# Nanobody designs against a DUF3558 domain-containing protein

The target is a DUF3558 domain-containing protein from Thioalbus denitrificans: MLRAVGRSMNPRRGVACWALMLALAGCVDDSDSGKGATAGSAPDRIDLCTIVTQADASALFGNPARPQAGTPVLDQNMLGECLWTWDSGSSNQLLQARVWSGARYYRAPADARSLGFVDRGFIQVHPLGGVDVEWVQTGRTVSLSYSSVGPDVPGAANRTEAVEALARKLKDRL

The starting nanobody, numbered sequentially along its chain, is: QVQLVESGGGLVQVGGSLRLSCVVSGSFFNYATMGWYRQAPGKRREMVADIERYGALNYAGSVKGRFTISRDNAKKTSYLQMNNVKPEDTGVYYCRLVFYLYYWGQGTQVTVSS

Predicted complex (target, then binder):
Amino acid sequence: MLRAVGRSMNPRRGVACWALMLALAGCVDDSDSGKGATAGSAPDRIDLCTIVTQADASALFGNPARPQAGTPVLDQNMLGECLWTWDSGSSNQLLQARVWSGARYYRAPADARSLGFVDRGFIQVHPLGGVDVEWVQTGRTVSLSYSSVGPDVPGAANRTEAVEALARKLKDRL
Amino acid sequence: QVQLVESGGGLVQVGGSLRLSCVVSGSFFNYATMGWYRQAPGKRREMVADIERYGALNYAGSVKGRFTISRDNAKKTSYLQMNNVKPEDTGVYYCRLVFYLYYWGQGTQVTVSS
Repeated sequence: MLRAVGRSMNPRRGVACWALMLALAGCVDDSDSGKGATAGSAPDRIDLCTIVTQADASALFGNPARPQAGTPVLDQNMLGECLWTWDSGSSNQLLQARVWSGARYYRAPADARSLGFVDRGFIQVHPLGGVDVEWVQTGRTVSLSYSSVGPDVPGAANRTEAVEALARKLKDRL
Repeated sequence: QVQLVESGGGLVQVGGSLRLSCVVSGSFFNYATMGWYRQAPGKRREMVADIERYGALNYAGSVKGRFTISRDNAKKTSYLQMNNVKPEDTGVYYCRLVFYLYYWGQGTQVTVSS
């Protein structure tokens, strides 16, 4: 079944009209060719904060989430990144979601637990604080990481089930 | 206050090697994801390599097999080993740390000459 499958080579659908619009105001163009061949083109990028939303992050924090200042840096390898934060001056919470092109092959941390909703994935309460989730989906690697620091917030482990539930939602929305 | 200081940039011949370092001030280095990004003249900044706090390694396709990211928690330092460099590797290289905010270094120039 999946034999020759490992090769879904990328006809990335570029913006034919965009290339035309860029170069040739009101002209025809060479825009109708090879756009699908460009790896890491804009059509593969994901506005991940529209998928892991402010409401999702706020529910996870128990505090009002704000978008992190600064623009995520995306390319053909990192297709989406979204950071939500809350800061009280002495305490912070961060939710980081990322989508990478390609199925990364790495060993899960030794004390990680398998995710029940995917074939390849894990959840770990990080020994130094935080809850990390990562899985492979449709040839891409997805991660969700939660951190909490400071006296005004519960330790991150108190949110382990909520992070796992959000990861399941994220899988369904991608 | 967290500060990231890159070093090790400079001029390197095509096919040569260079090692960049990023020293981080702050006690939470071990909890952070460390990354290296670069910006070539006239281009947007792009990801080069990233090492997540749980050990996962990520590389841009253009540098896989040539560059290696690593970290030394005792020295609070992230490294980018650049081997077999090409002209397109020229640019300013920035260290990034993510824990509960983004933190960037000021950058170190790498120039690949033929």

Every structure and binding outcome here is computed, and none is measured.

1. We begin with L101G in the binder's CDR3, and predicted binding is stronger. The leucine only grazes the target's Q68, and the glycine only grazes A69 and L83. Next door, binder Y102 gains a hydrogen bond to target Q68 while losing its packing on L83. Glycine may let the loop settle more comfortably. This becomes the best design so far.

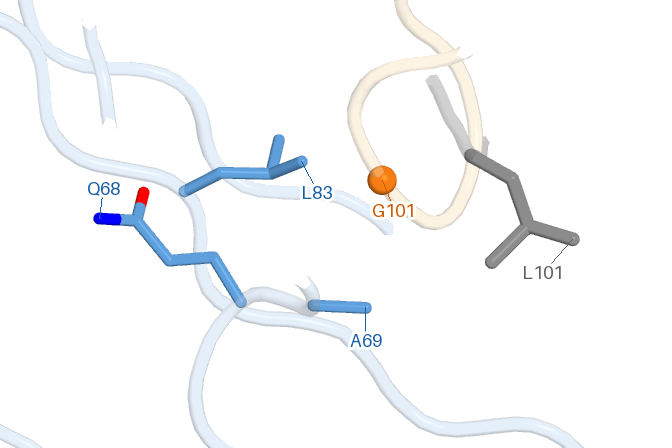
L101G near target Q68, A69 and L83, with the old side chain gray, the new one orange and target residues blue. Dashes in these pictures mark polar contacts in a single prediction; the description keeps to bonds found in a majority of the models.

2. With E52Q in CDR2, computed binding stays about level. The glutamate forms salt bridges with target R98 and R104, whereas glutamine merely brushes R98 and its neighbors. The charge therefore seems dispensable, perhaps because the target's acidic D132 and E134 also lie nearby. We keep E52.

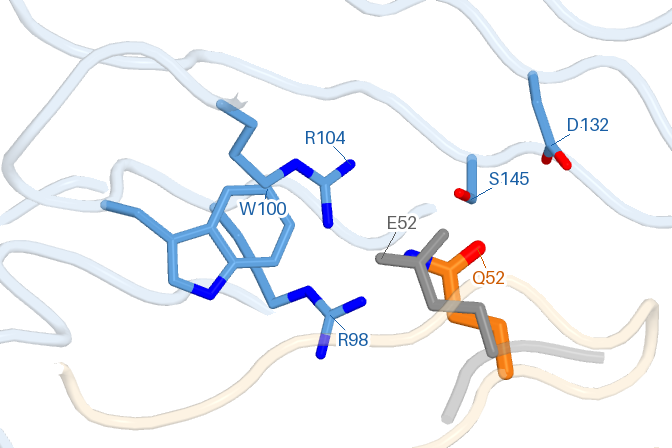
E52Q with target R98, W100, R104, D132 and S145.

3. Next is Y102E in CDR3, and predicted binding is much weaker. The tyrosine lies against target Q68, G70, T71, P72 and E81, hydrogen bonding to Q68 and, backbone to backbone, to A69. With glutamate, no reliable pose emerges. A negative charge beside the target's E81 is a plausible cause. Y102 stays.

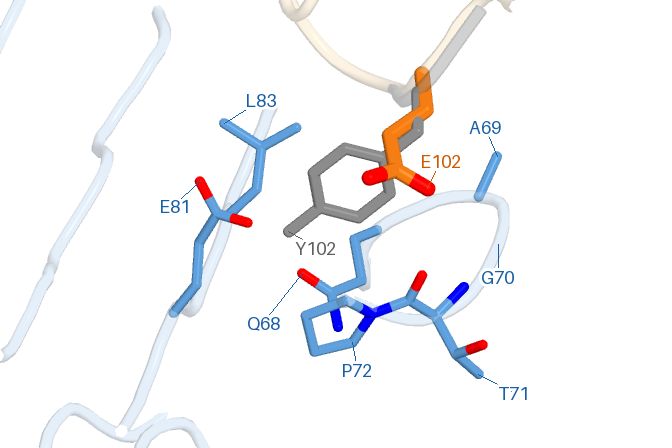
Y102E laid onto the earlier pose, with target Q68, P72 and E81.

4. This design combines N58I in CDR2 with Y100R and G101Y in CDR3, and computed binding drops sharply. Beforehand, binder N58 rests on target W100 and hydrogen bonds to R104, while binder Y100 sits against target T85, D87 and N92. Afterward, the binder cannot be placed with confidence. Isoleucine lacks asparagine's polar group, arginine adds charge, and tyrosine fills the space freed at 101. We cannot separate these effects, and keep none of the swaps.

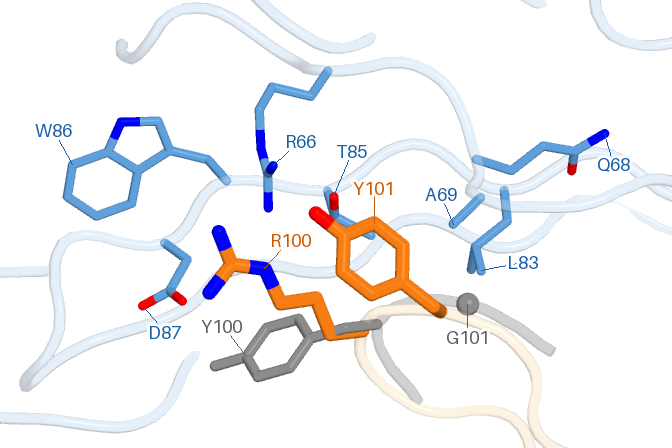
Y100R and G101Y laid onto the earlier pose, with target Q68, L83, T85 and D87.

5. In CDR1 we make N30S and Y31M together, and computed binding goes up. Asparagine 30 skims target L128, and serine makes no lasting contact. At 31, methionine packs against target V149, as tyrosine does. A flexible, nonpolar chain may suit that valine better, but the contacts change too little to tell which swap helps. Both enter the best design so far.

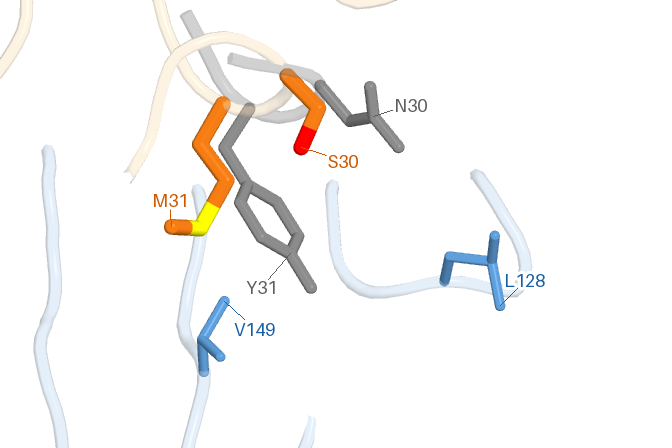
Y31M and N30S with target L128 and V149.

6. Y100F removes a hydroxyl from CDR3, and predicted binding is stronger. Tyrosine packs against target T85, D87 and N92, with hydrogen bonds to D87 and the backbone of A69. The pose shifts, and phenylalanine lies against N92, Q93, L94 and V149, while binder M31 now meets target H126 and L128. The nonpolar ring probably gains more from this greasier patch than it loses in hydrogen bonds. We carry F100 forward.

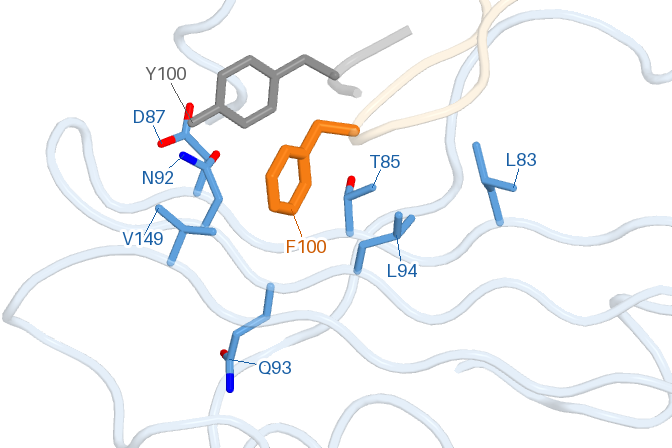
Y100F with target T85, D87, N92, L94 and V149.

7. For D50L with Y54W, both in CDR2, computed binding goes down. Aspartate 50 pairs with target R98 and packs on W100, and leucine hardly reaches either. Tryptophan 54 keeps tyrosine's contact with target F122 and D132 and adds P109 and S143, but the hydrogen bonds to E134 and Y106 disappear. Either loss of polar contact could matter, and both swaps are dropped.

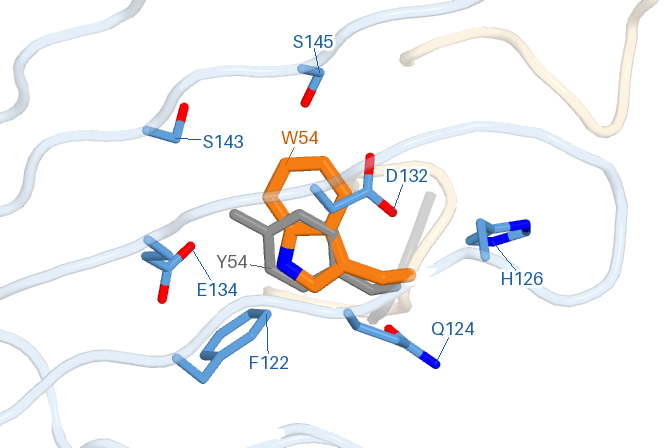
Y54W with target F122, D132, E134 and S143.

8. Y54S on its own makes predicted binding far weaker. Tyrosine spans target Y106, F122, D132 and E134, whereas serine only brushes P109, Q124, H126 and D132, and the pose moves. Serine has a hydroxyl too, but apparently lacks the reach to deliver it to E134, and it has no ring to cover F122. We retain Y54.

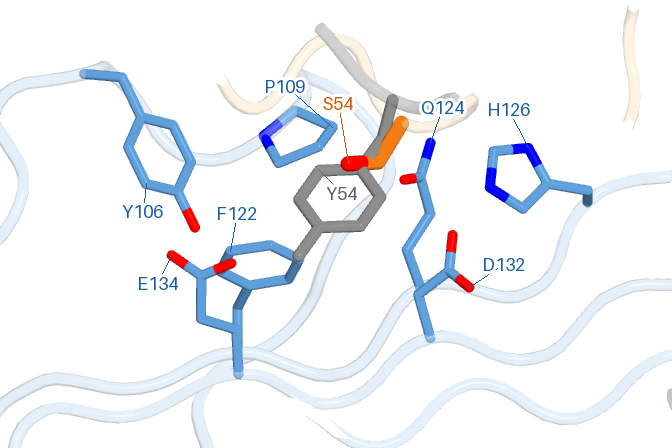
Y54S with target Y106, F122, D132 and E134.

9. Back in CDR3, Y102W leaves computed binding essentially unchanged. Tryptophan covers the same target residues as tyrosine, Q68, G70, P72, E81 and L83, and adds T71. Meanwhile binder F99 loses its packing on target L94 and S147. There seems to be room for a larger ring but no net reward, so the best design so far stands.

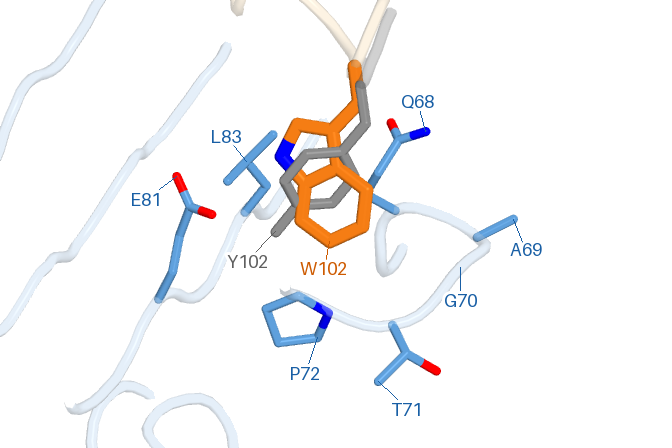
Y102W with target Q68, T71, P72, E81 and L83.

10. M31Y restores the original CDR1 tyrosine, and predicted binding is weaker. Methionine lies against target H126 and L128. Tyrosine packs on L128 and V149 and hydrogen bonds to the L128 backbone, but the pose shifts and binder F99 leaves target S147. The rigid ring may fit less easily, and this single swap supports a role for methionine in design 5. M31 remains.

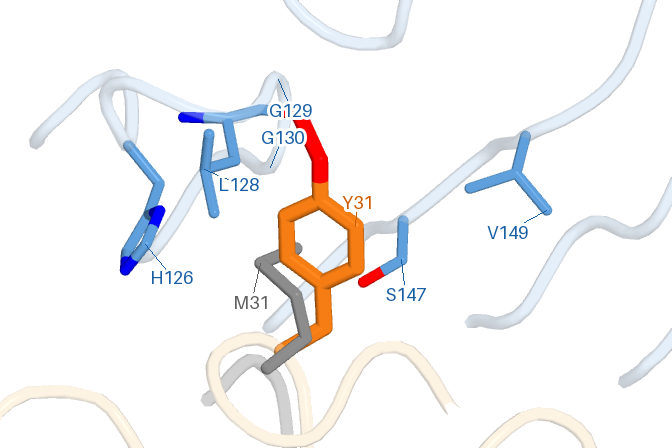
M31Y with target H126, L128, S147 and V149.

11. Now M31F comes with F100Y and G101L, and computed binding falls steeply. No dependable pose replaces the one with binder M31 on target H126 and L128 and binder F100 on L94 and V149. The CDR3 swaps undo earlier gains, and 31 again carries a ring. Each could contribute, and we discard them all.

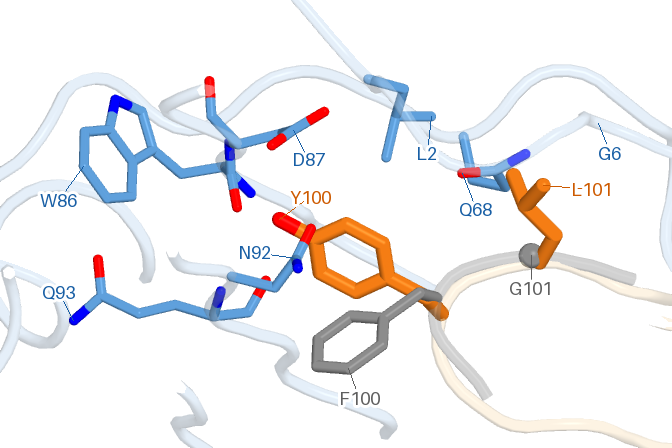
F100Y and G101L laid onto the earlier pose, with target Q68, D87, N92 and Q93.

12. After F99M in CDR3, predicted binding is about the same. Phenylalanine packs against target L94 and S147, which methionine touches only lightly. The binder's F100 picks up contact with S147 and may compensate. The ring at 99 looks optional, but with no gain we leave it in place.

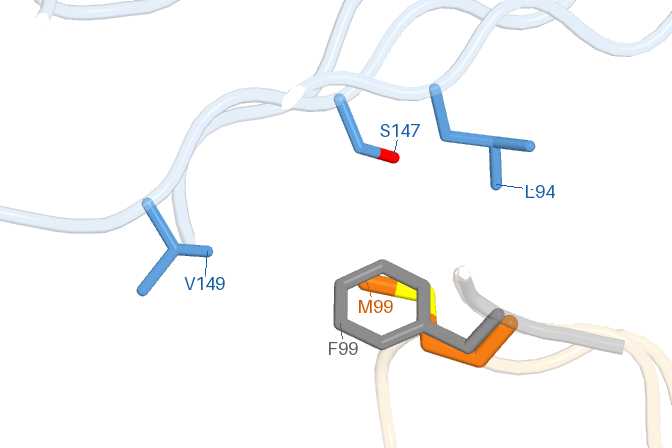
F99M with target L94, S147 and V149.

13. Y54D, F100T and Y102F together make predicted binding much weaker, and no convincing pose is found. Aspartate replaces the ring lying on target F122 and would bring negative charge toward D132 and E134. Threonine offers less surface for L94 and V149, while 102 loses only a hydroxyl. Design 8 makes position 54 a likely contributor, though nothing is isolated here. None is kept.

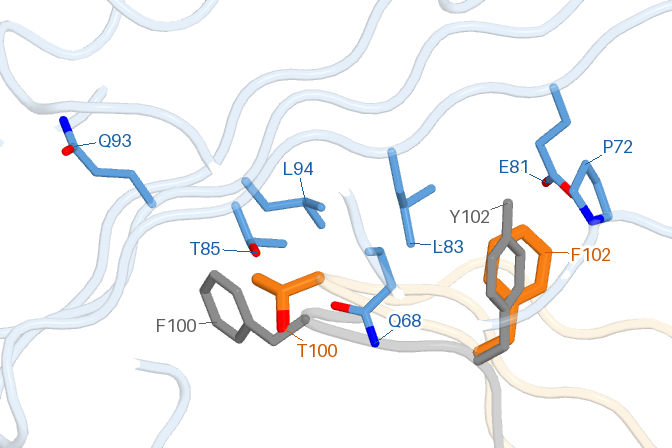
F100T and Y102F laid onto the earlier pose, with target P72, E81, Q93 and L94.

14. With D50S in CDR2, computed binding holds steady. Serine gives up the salt bridge to target R98 but still packs on target W100, and binder T33 gains a hydrogen bond to R98. The arginine appears content with a neutral polar partner. So the lost salt bridge alone probably does not explain design 7, although leucine may bring its own cost. D50 stays.

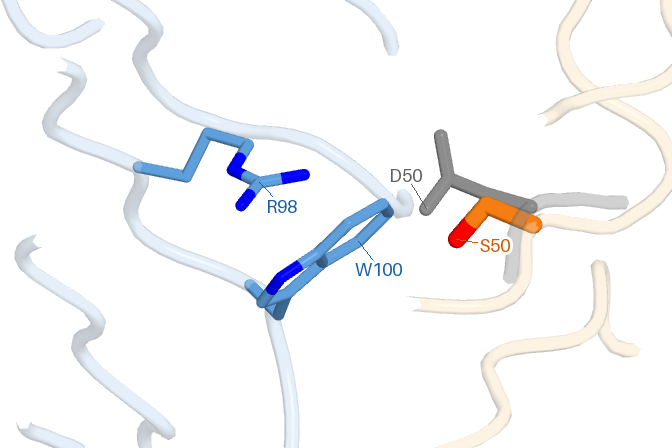
D50S with target R98 and W100.

15. The swap G55Q, also in CDR2, sends computed binding down. Glycine sits lightly against target Y106, glutamine finds no consistent partner, and the pose shifts, with binder M31 leaving target H126. The contacts explain little, but glycine may permit a backbone turn that positions binder R53 and Y54. We keep the glycine.

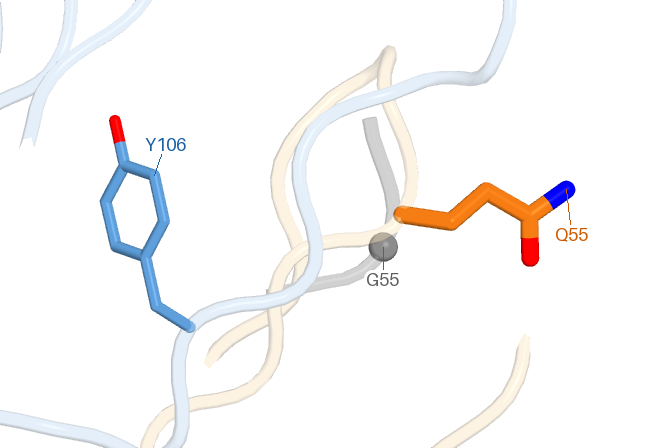
G55Q with target Y106.

16. We combine T33S in CDR1, L57E in CDR2 and Y102S in CDR3, and predicted binding is stronger. Serine 33 keeps threonine's hydrogen bond to target Q96 and adds one to R98. Where leucine 57 grazes target R104, glutamate hydrogen bonds to it through the backbone, with no salt bridge. Serine 102 gives up the tyrosine's packing and just brushes target Q68, and the pose shifts. No swap earns individual credit, but 102 evidently can do without a ring, which fits charge being the trouble in design 3. All three join the best design so far.

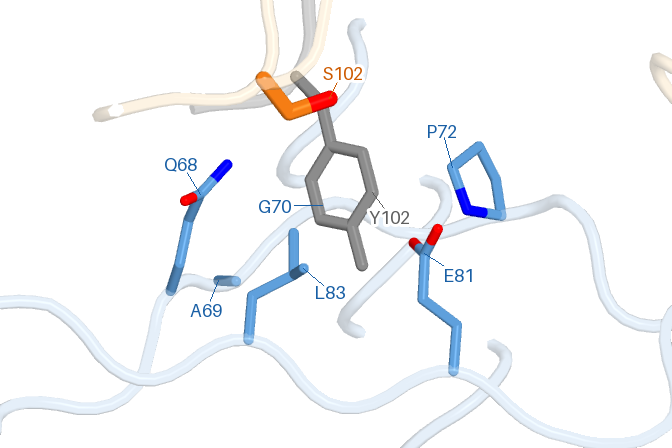
Y102S with target Q68, P72, E81 and L83.

17. Pairing S30L in CDR1 with F100N in CDR3 brings computed binding down a long way. Serine 30 only skims target H126 and L128, while phenylalanine 100 packs against N92, Q93, L94, S147 and V149. The pose changes, and neither replacement holds a stable contact. Losing the ring is the likelier cause, though leucine may share the blame. Neither swap is retained.

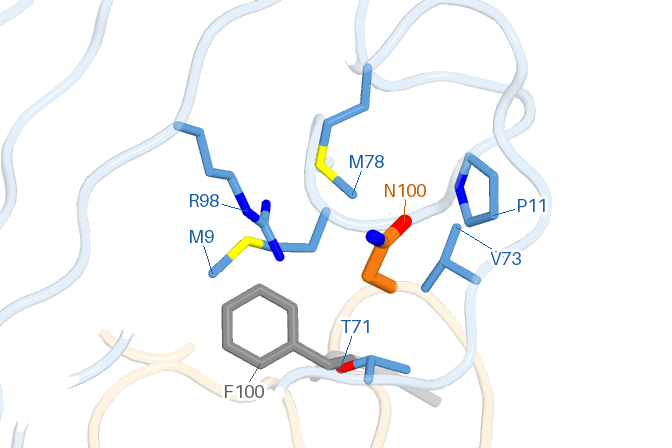
F100N, with the old binder laid onto the new pose, near target T71, V73, M78 and R98.

18. With R53V in CDR2, predicted binding is far weaker. Arginine lies along target H126, forms a salt bridge with D132, and hydrogen bonds to S147 and the backbone of Y146. Short, nonpolar valine can supply none of those polar contacts, which probably explains why no trustworthy pose remains. R53 stays.

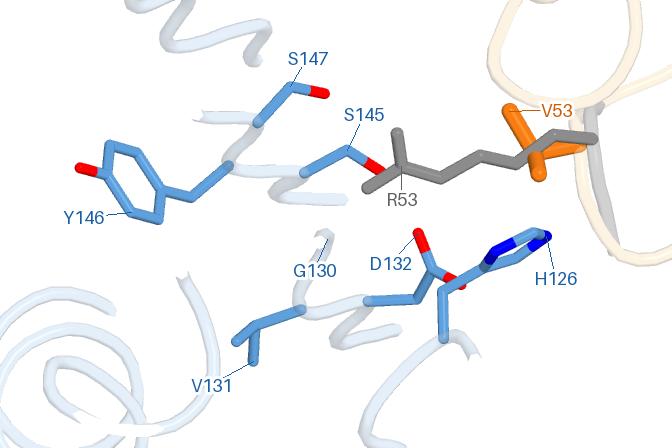
R53V laid onto the earlier pose, with target H126, D132, Y146 and S147.

The best overall is design 16, which carries N30S, Y31M, T33S, L57E, Y100F, L101G and Y102S. Its modelled interface is confident, and its predicted binding is much stronger than at the start.

Its sequence is: QVQLVESGGGLVQVGGSLRLSCVVSGSFFSMASMGWYRQAPGKRREMVADIERYGAENYAGSVKGRFTISRDNAKKTSYLQMNNVKPEDTGVYYCRLVFFGSYWGQGTQVTVSS

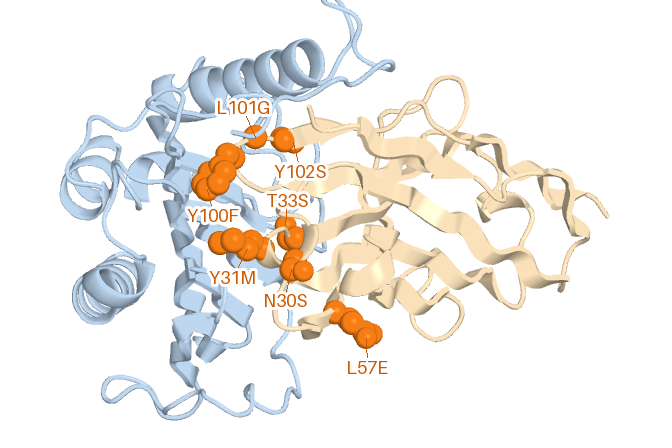
The whole final complex, with the target pale blue, the binder pale orange and side chains that differ from the start as orange spheres.

So what does this target want? Above all, the predictions favor a binder with arginine at 53, reaching the target's D132, Y146 and S147, and tyrosine at 54, covering F122 and hydrogen bonding to E134. They favor a nonpolar ring at 100, against target L94 and V149, and flexible methionine at 31, beside target L128. Glycine is preferred at 55 and 101, probably for loop shape.

Around target Q96, R98 and R104, the best model places polar binder residues at 33, 50, 52, 57 and 58, though the charge at either 50 or 52 can go with little predicted change. Position 99 tolerates methionine, and 102 accepts neutral side chains from serine to tryptophan. The predictions argue against shortening 53 or 54, returning to tyrosine at 31 or 100, enlarging either glycine, or putting an acid at 102 beside the target's E81.